Nanobody substitutions against a Butyricicoccus DUF3846 domain-containing protein

Target sequence: MCRMNVLMIDTEHRMYWDDVPNTLEALQAAVGGNIEVVPMDTHLCVICNEEDKLLGLPPVAAMPARRDVLCGPLVICRTTPDGEFTDAEEDDLYTVGEYLILVRCTEGDQ

Starting nanobody (VHH): QVQLVESGGGLVQVGGSLRLSCVVSGSTFSSSYVGWYRQAPGKRREMVADINSRGRTFYAGSVKGRFTISRDNAKKTSYLQMNNVKPEDTGVYYCRLASFGMYWGQGTQVTVSS

Predicted complex (target, then binder):
Amino acid sequence: MCRMNVLMIDTEHRMYWDDVPNTLEALQAAVGGNIEVVPMDTHLCVICNEEDKLLGLPPVAAMPARRDVLCGPLVICRTTPDGEFTDAEEDDLYTVGEYLILVRCTEGDQ
Amino acid sequence: QVQLVESGGGLVQVGGSLRLSCVVSGSTFSSSYVGWYRQAPGKRREMVADINSRGRTFYAGSVKGRFTISRDNAKKTSYLQMNNVKPEDTGVYYCRLASFGMYWGQGTQVTVSS
């Protein structure tokens, strides 16, 4: 089974690296439902729950370029030239910082 | 394998209208984020419009109010309706599918003539 190294952002705004199966099922489990893939640049994307706002998931990150707030656990990975998901890399943290602003207002509630 | 086929490009006069189509095969379309991007000569590829699986849309400021993205999940097709076109809309228009992967079409040329 092909695996990939991804950047996770959880609902407590903790960022950490994880090694997950490169499968739809693993990504669905990570976000807690059907996935939505939101591009950040041509090679990097963020994966979230497609029904995040309908399910009332906690806000996690704002995407100012898209006027959107992503809710629930997030998975960040790259894509290959053929379009498949693949490992995110440490240098991608700079791109993440350009596109996502962590929403910290929920940290104090717990 | 995922394939995206754009169509509907061509010449259009300033102020005119054109409708682009993107037919997707080899992927689950209904759970996807579909986008239209464009690239003018010497410029970077830029997002024009996106639509998620539930129909929420977003537009670049330069096209807002003039372009409309839509989707037909039964036909696995996304549309970009381009109205009141301007010379700066000239470029190659690419369909992009974000599903289990990120996939691009080969592009369709749109040329706005005066």
């Amino acid at each position: 089974m092909c695996r990939m190294n991804v950047l996770m952002i959880d609902t407590e705004h903790r960022m950490y690296w994880d090694d997950v199966p490169n499968t739809l099922e693993a990504l669905q489990a990570a976000v807690g439902g059907n996935i939505e893939v939101v591009p950040m640049d041509t090679h990097l994307c963020v994966i979230c729950n497609e029904e995040d706002k309908l399910l009332g998931l906690p806000p996690v990150a704002a995407m100012p370029a898209r006027r959107d707030v992503l809710c629930g656990p997030l998975v960040i990975c790259r894509t290959t030239p053929d379009g498949e998901f693949t490992d995110a890399e440490e240098d991608d943290l700079y791109t993440v910082g350009e596109y996502l602003i962590l929403v910290r207002c929920t940290e104090g509630d717990q | 394998q995922v394939q995206l086929v754009e169509s509907g490009g061509g010449l259009v006069q300033v102020g005119g209208s054109l409708r682009l189509s993107c037919v997707v095969s080899g992927s689950t379309f209904s759970s996807s984020y579909v986008g239209w991007y464009r690239q003018a000569p010497g410029k970077r590829r830029e997002m024009v419009a996106d639509i998620n699986s539930r129909g929420r849309t977003f537009y670049a400021g330069s096209v807002k109010g003039r372009f409309t993205i839509s989707r037909d999940n039964a036909k696995k097709t996304s549309y970009l309706q381009m109205n009141n076109v301007k010379p700066e809309d000239t470029g190659v228009y690419y369909c992009r599918l974000a599903s289990f992967g990120m996939y691009w079409g080969q592009g369709t040329q749109v040329t706005v003539s005066s």

The site centered on the target's Ile35 to Pro39 strand, with Leu24, Leu27 and Phe85 forming a hydrophobic patch and Glu36, Glu50 and Arg66 supplying charges. The nanobody's CDR3 lay against the strand and the patch, while CDR2 reached Glu50 and Arg66. Each chain is numbered sequentially, without an antibody numbering scheme.

All structures and binding effects here were computed, and none was measured. Each mutant was compared with the parent, meaning the best design up to that point.

1. G101I/Y103H altered two CDR3 residues: Gly101, which grazed the target's Val37, Gly83 and Phe85, and Tyr103, which rested on its Asp82 and Gly83. Predicted affinity decreased, and the mutant could not be placed reliably on the target. A branched side chain may not have fitted where glycine sat, though the histidine could also have contributed.

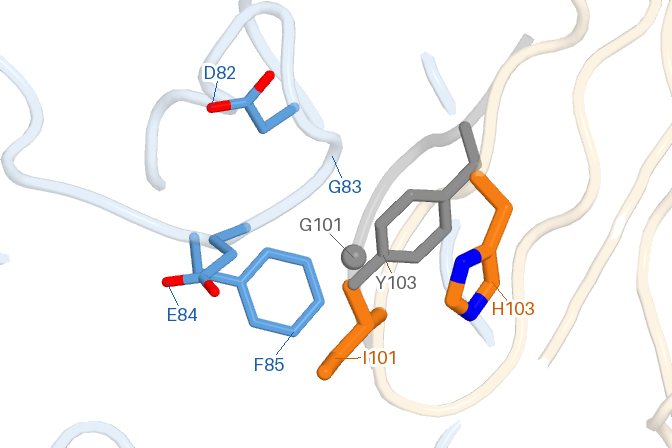
G101I/Y103H near the target's Asp82, Gly83, Glu84 and Phe85, with old side chains in gray, new ones in orange and target residues in blue. The close-ups each come from a single predicted structure, whose polar contacts are dashed; the text counts only contacts that most of the models share.

2. S99A removed the hydroxyl from a CDR3 serine in light contact with the target's Ile35, Val37 and Phe85. Predicted affinity was essentially unchanged. Alanine kept those light contacts, although the nanobody's Tyr33 lost its packing on target Val37 and Val38. The hydroxyl seemed to add little in this parent.

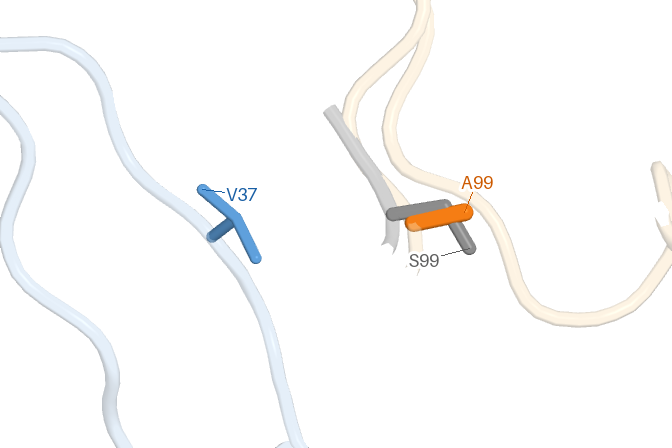
S99A beside the target's Val37.

3. V34I/R96M combined a CDR1 position that had no lasting target contact with a CDR3 arginine that lay against the target's Pro39, close to its Arg66. Predicted affinity increased sharply, and this mutant became the parent. Met96 kept the Pro39 contact without putting one positive charge near another, a plausible source of the gain, although Ile34 could have helped from outside the interface. In the framework, Tyr37 traded a hydrogen bond to target Arg66 for packing on Pro39, and Arg44 reached target Glu98 and Tyr99.

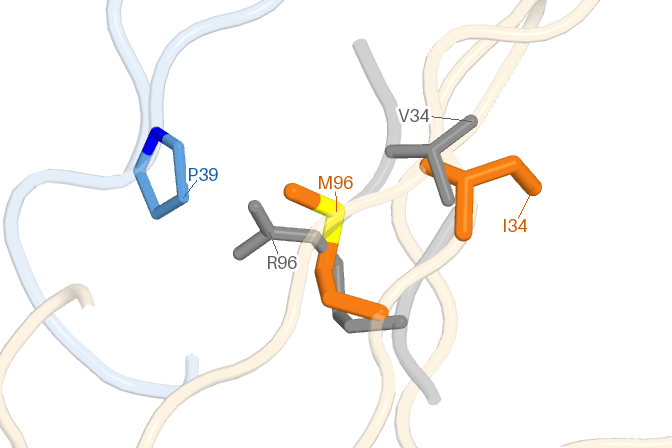
V34I/R96M with the target's Pro39.

4. S99A was tried on the new parent, where Ser99 still brushed the target's Ile35, Val37 and Phe85. This time predicted affinity decreased. Alanine retained only the Val37 contact, and the nanobody's Arg54 lost its salt bridges to target Glu50 and Glu51. The effect of this small substitution apparently depended on how the rest of the interface was seated.

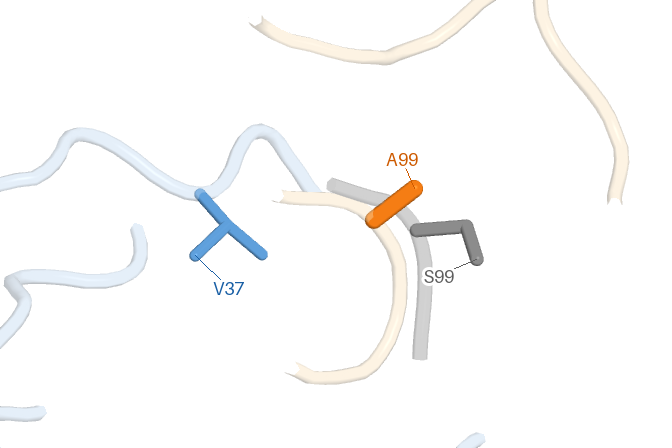
S99A in the V34I/R96M background, beside the target's Val37.

5. M96K/M102Y replaced both CDR3 methionines. Met96 touched the target's Pro39, while Met102 nestled against its Val37, Pro39, His43, Cys45 and Thr79 and formed a backbone hydrogen bond with Gly83. A large decrease in predicted affinity followed, with no dependable model of the complex. Lysine may have restored the repulsion with target Arg66, or a rigid ring may have fitted poorly in place of flexible Met102.

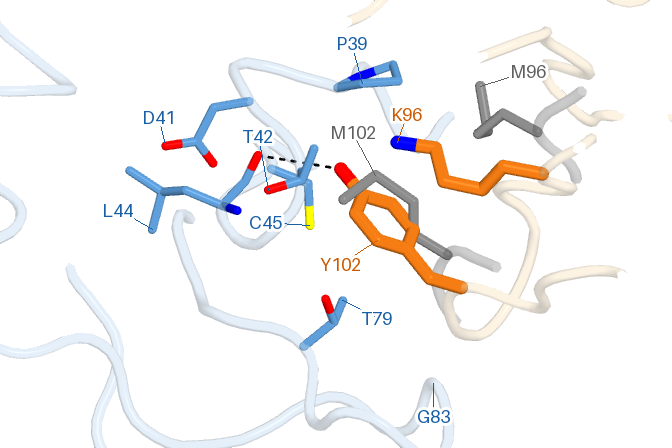
M96K/M102Y among target residues including Pro39, Cys45, Thr79 and Gly83.

6. Y33E/Y103L exchanged two tyrosines. Tyr33 in CDR1 leaned on the target's Glu36 and hydrogen-bonded to its Arg66, and Tyr103 covered its Asp82 and Gly83. The pair decreased predicted affinity. Glu33 formed a salt bridge with Arg66 but also sat near the like-charged Glu36, while Leu103 kept the same neighbors as tyrosine. Repulsion and lost aromatic surface probably outweighed the new bridge, though neither substitution was tested alone.

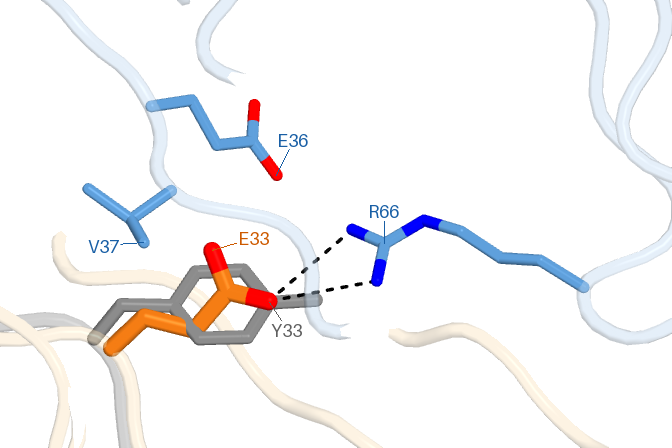
Y33E with the target's Glu36, Val37 and Arg66.

7. R54Y replaced the CDR2 arginine that formed salt bridges with the target's Glu50 and Glu51. There was no appreciable change in predicted affinity, so the parent stayed. Tyr54 lay against both glutamates and hydrogen-bonded to Glu51, and the nanobody's Ser53 gained a hydrogen bond to Glu50. These contacts apparently made up for the lost charge pairing.

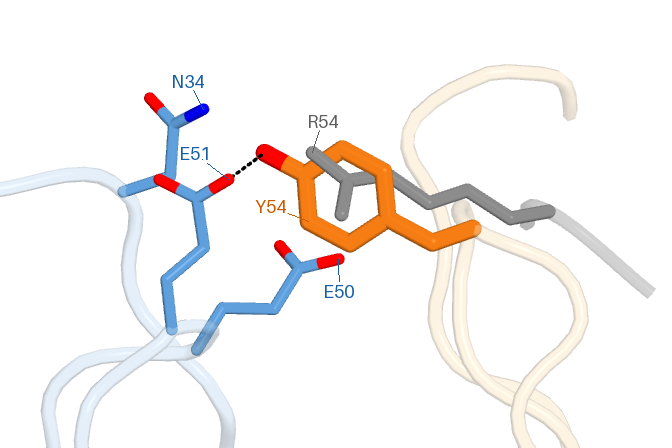
R54Y near the target's Asn34, Glu50 and Glu51.

8. M96Y/G101D put a ring where Met96 met the target's Pro39, and an acid where Gly101 skimmed its Val37, Gly83 and Phe85. Predicted affinity decreased steeply, and the binding orientation became uncertain. Either substitution could have crowded the interface, and aspartate would also have brought a charge into largely nonpolar surroundings.

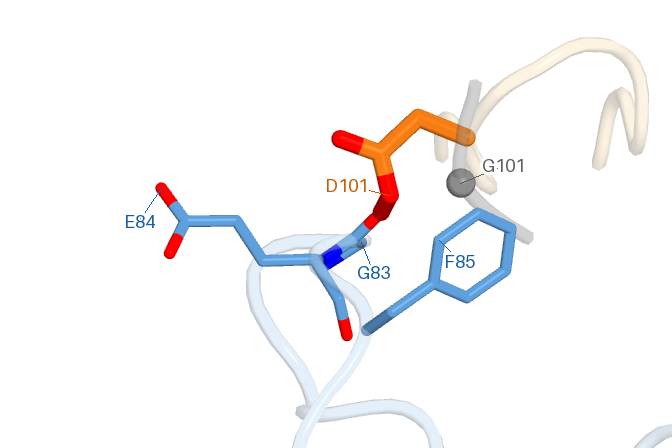
G101D beside the target's Gly83, Glu84 and Phe85.

9. D50E/F100Y lengthened the CDR2 acid paired with the target's Arg66 and added a hydroxyl to the CDR3 ring lying on its Asn22, Thr23, Leu24, Leu27 and Phe85. Predicted affinity held about level. The nanobody's Glu50 kept the salt bridge but came close to target Glu36. Tyr100 preserved the packing and added hydrogen bonds to the Asn22 side chain and the backbone of Asn22 and Thr23. Both substitutions conserved the main interaction, which may be why they were tolerated.

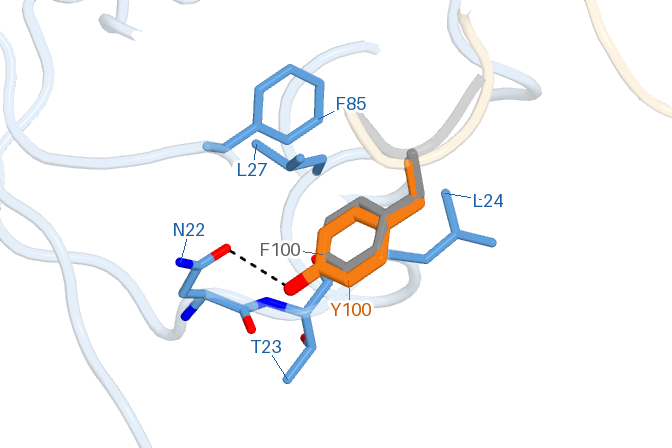
F100Y against the target's Asn22, Thr23, Leu24, Leu27 and Phe85.

10. D50N/G101Y neutralized the nanobody's partner for target Arg66 and enlarged Gly101, which lightly touched target Val37, Gly83 and Phe85. The result was a large decrease in predicted affinity, with no trustworthy bound arrangement. Asparagine could not form the salt bridge, and tyrosine probably needed more room than was available, but the two effects could not be separated.

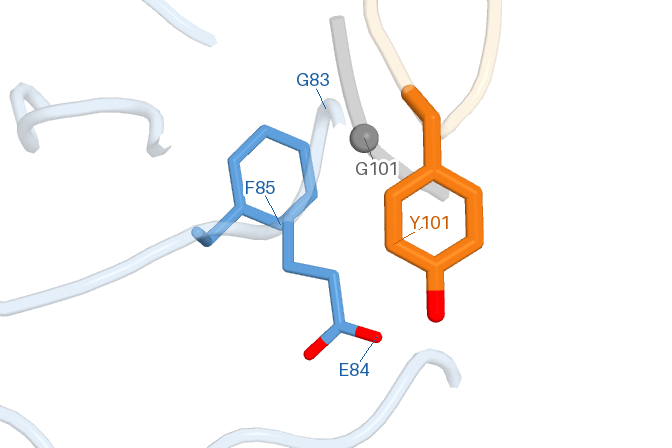
G101Y beside the target's Gly83, Glu84 and Phe85.

11. T28D/F100Y changed a CDR1 threonine with no regular target contact, along with the phenylalanine on the target's Leu24, Leu27 and Phe85 patch. Predicted affinity again stayed about the same. Asp28 remained out of contact, and Tyr100 made the same hydrogen bonds to target Asn22 and Thr23 as before. Those bonds may only have repaid the cost of taking the polar groups out of water.

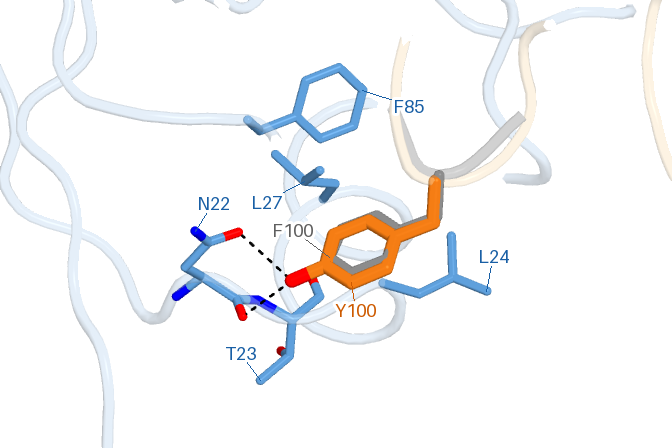
F100Y, from the T28D/F100Y mutant, with the target's Asn22, Thr23, Leu24, Leu27 and Phe85.

12. G101Y/Y103G swapped two CDR3 residues, moving the ring from its place on the target's Asp82 and Gly83 to the glycine position near its Val37 and Phe85. Predicted affinity decreased greatly, and the model offered no convincing complex. The swap removed an existing packing surface and probably added bulk where there was little space.

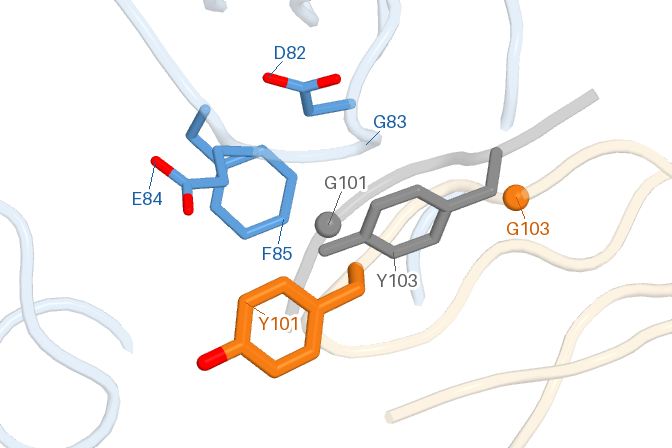
G101Y/Y103G near the target's Asp82, Gly83, Glu84 and Phe85.

13. G101M changed only the glycine that grazed the target's Val37, Gly83 and Phe85. That was enough for a large decrease in predicted affinity, leaving the docking unresolved. Since even a flexible, nonpolar side chain was not accommodated, the loop probably needed either glycine's small size or its unusual backbone freedom.

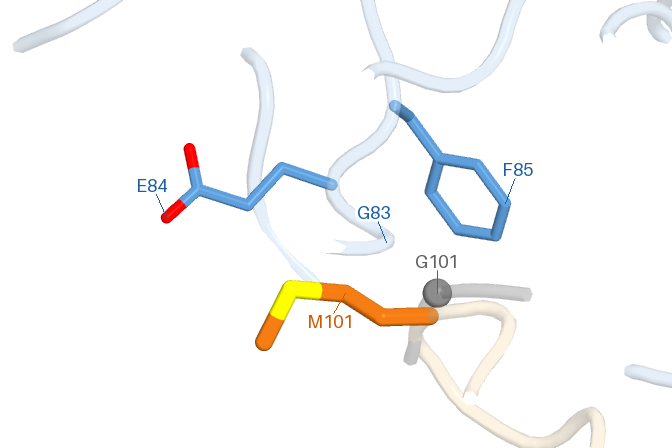
G101M beside the target's Gly83, Glu84 and Phe85.

14. G101I placed isoleucine alone at the same spot, next to the target's Val37, Gly83 and Phe85. Predicted affinity decreased heavily, once more without a reliable placement. Isoleucine was thus harmful in this parent with no second substitution, consistent with the same limit on space or backbone shape.

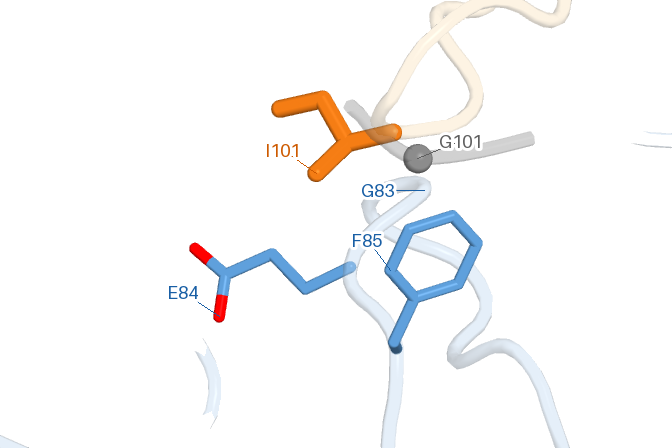
G101I beside the target's Gly83, Glu84 and Phe85.

15. R56D reversed the charge of a CDR2 residue that had no persistent target contact in the parent. Predicted affinity increased substantially, making this mutant the new parent. Asp56 had no lasting contact either, but the nanobody shifted on the target. Its Ser31 gained a hydrogen bond to target Glu50 and its Tyr33 settled onto Val38 and Pro39, while its Tyr37 left Pro39 and its Arg44 released Glu98 and Tyr99. Direct contacts did not explain the gain. A longer-range preference for negative charge near the target's Lys53, Arg66 and Arg67 was one possibility.

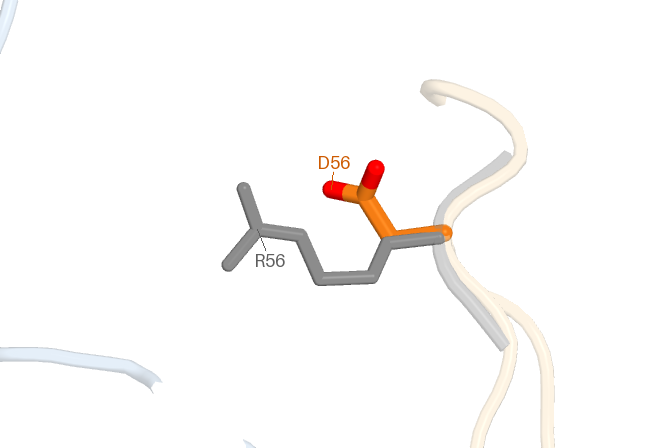
R56D, with the old nanobody laid onto the new pose and no target residue near enough to be drawn.

16. G101M was tested in the shifted complex, where Gly101 lightly touched the target's Thr79 as well as Val37, Gly83 and Phe85. Predicted affinity decreased by a wide margin, and no credible binding mode emerged. The shift had apparently not relaxed the need for glycine.

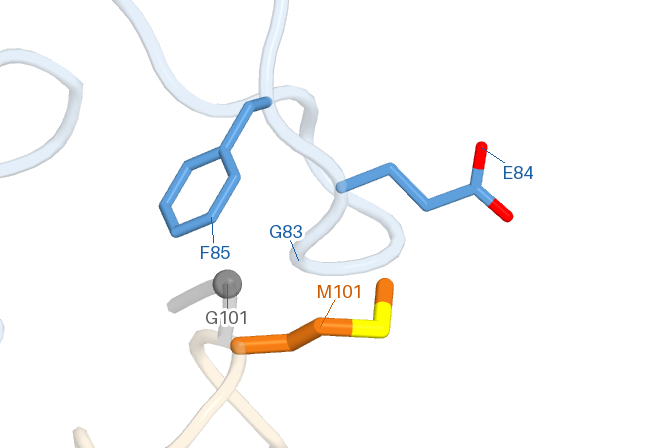
G101M in the R56D background, beside the target's Gly83, Glu84 and Phe85.

The best design overall was V34I/R56D/R96M, with a confidently modelled interface and a large increase in predicted affinity over the start.

Final sequence: QVQLVESGGGLVQVGGSLRLSCVVSGSTFSSSYIGWYRQAPGKRREMVADINSRGDTFYAGSVKGRFTISRDNAKKTSYLQMNNVKPEDTGVYYCMLASFGMYWGQGTQVTVSS

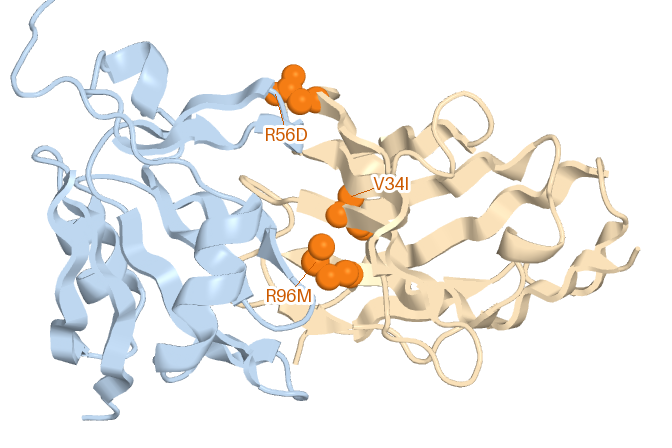
The final complex, with the target in pale blue, the nanobody in pale orange and the side chains that differ from the start as orange spheres.

For this target, the predictions favored a closely fitting, mostly nonpolar CDR3. The nanobody had Met96 on the target's Pro39, an aromatic residue at 100 (Phe or Tyr) on the Leu24, Leu27 and Phe85 patch, Met102 against Pro39, Cys45 and Thr79, and Tyr103 over Asp82 and Gly83. The clearest preference was for Gly101, since every mutant that replaced it had lower predicted affinity. Serine was the safer choice at 99.

Outside CDR3, the predictions favored keeping Tyr33 along the target's Glu36 to Pro39 stretch and an acid at nanobody position 50 to pair with target Arg66. Position 56 did better with Asp than Arg, while 54 accepted Arg or Tyr when tested. The features to avoid were any side chain at 101 and, less certainly because they came from double mutants, positive charge at 96, rings at 96 or 102, and an acid at 33 beside the target's Glu36.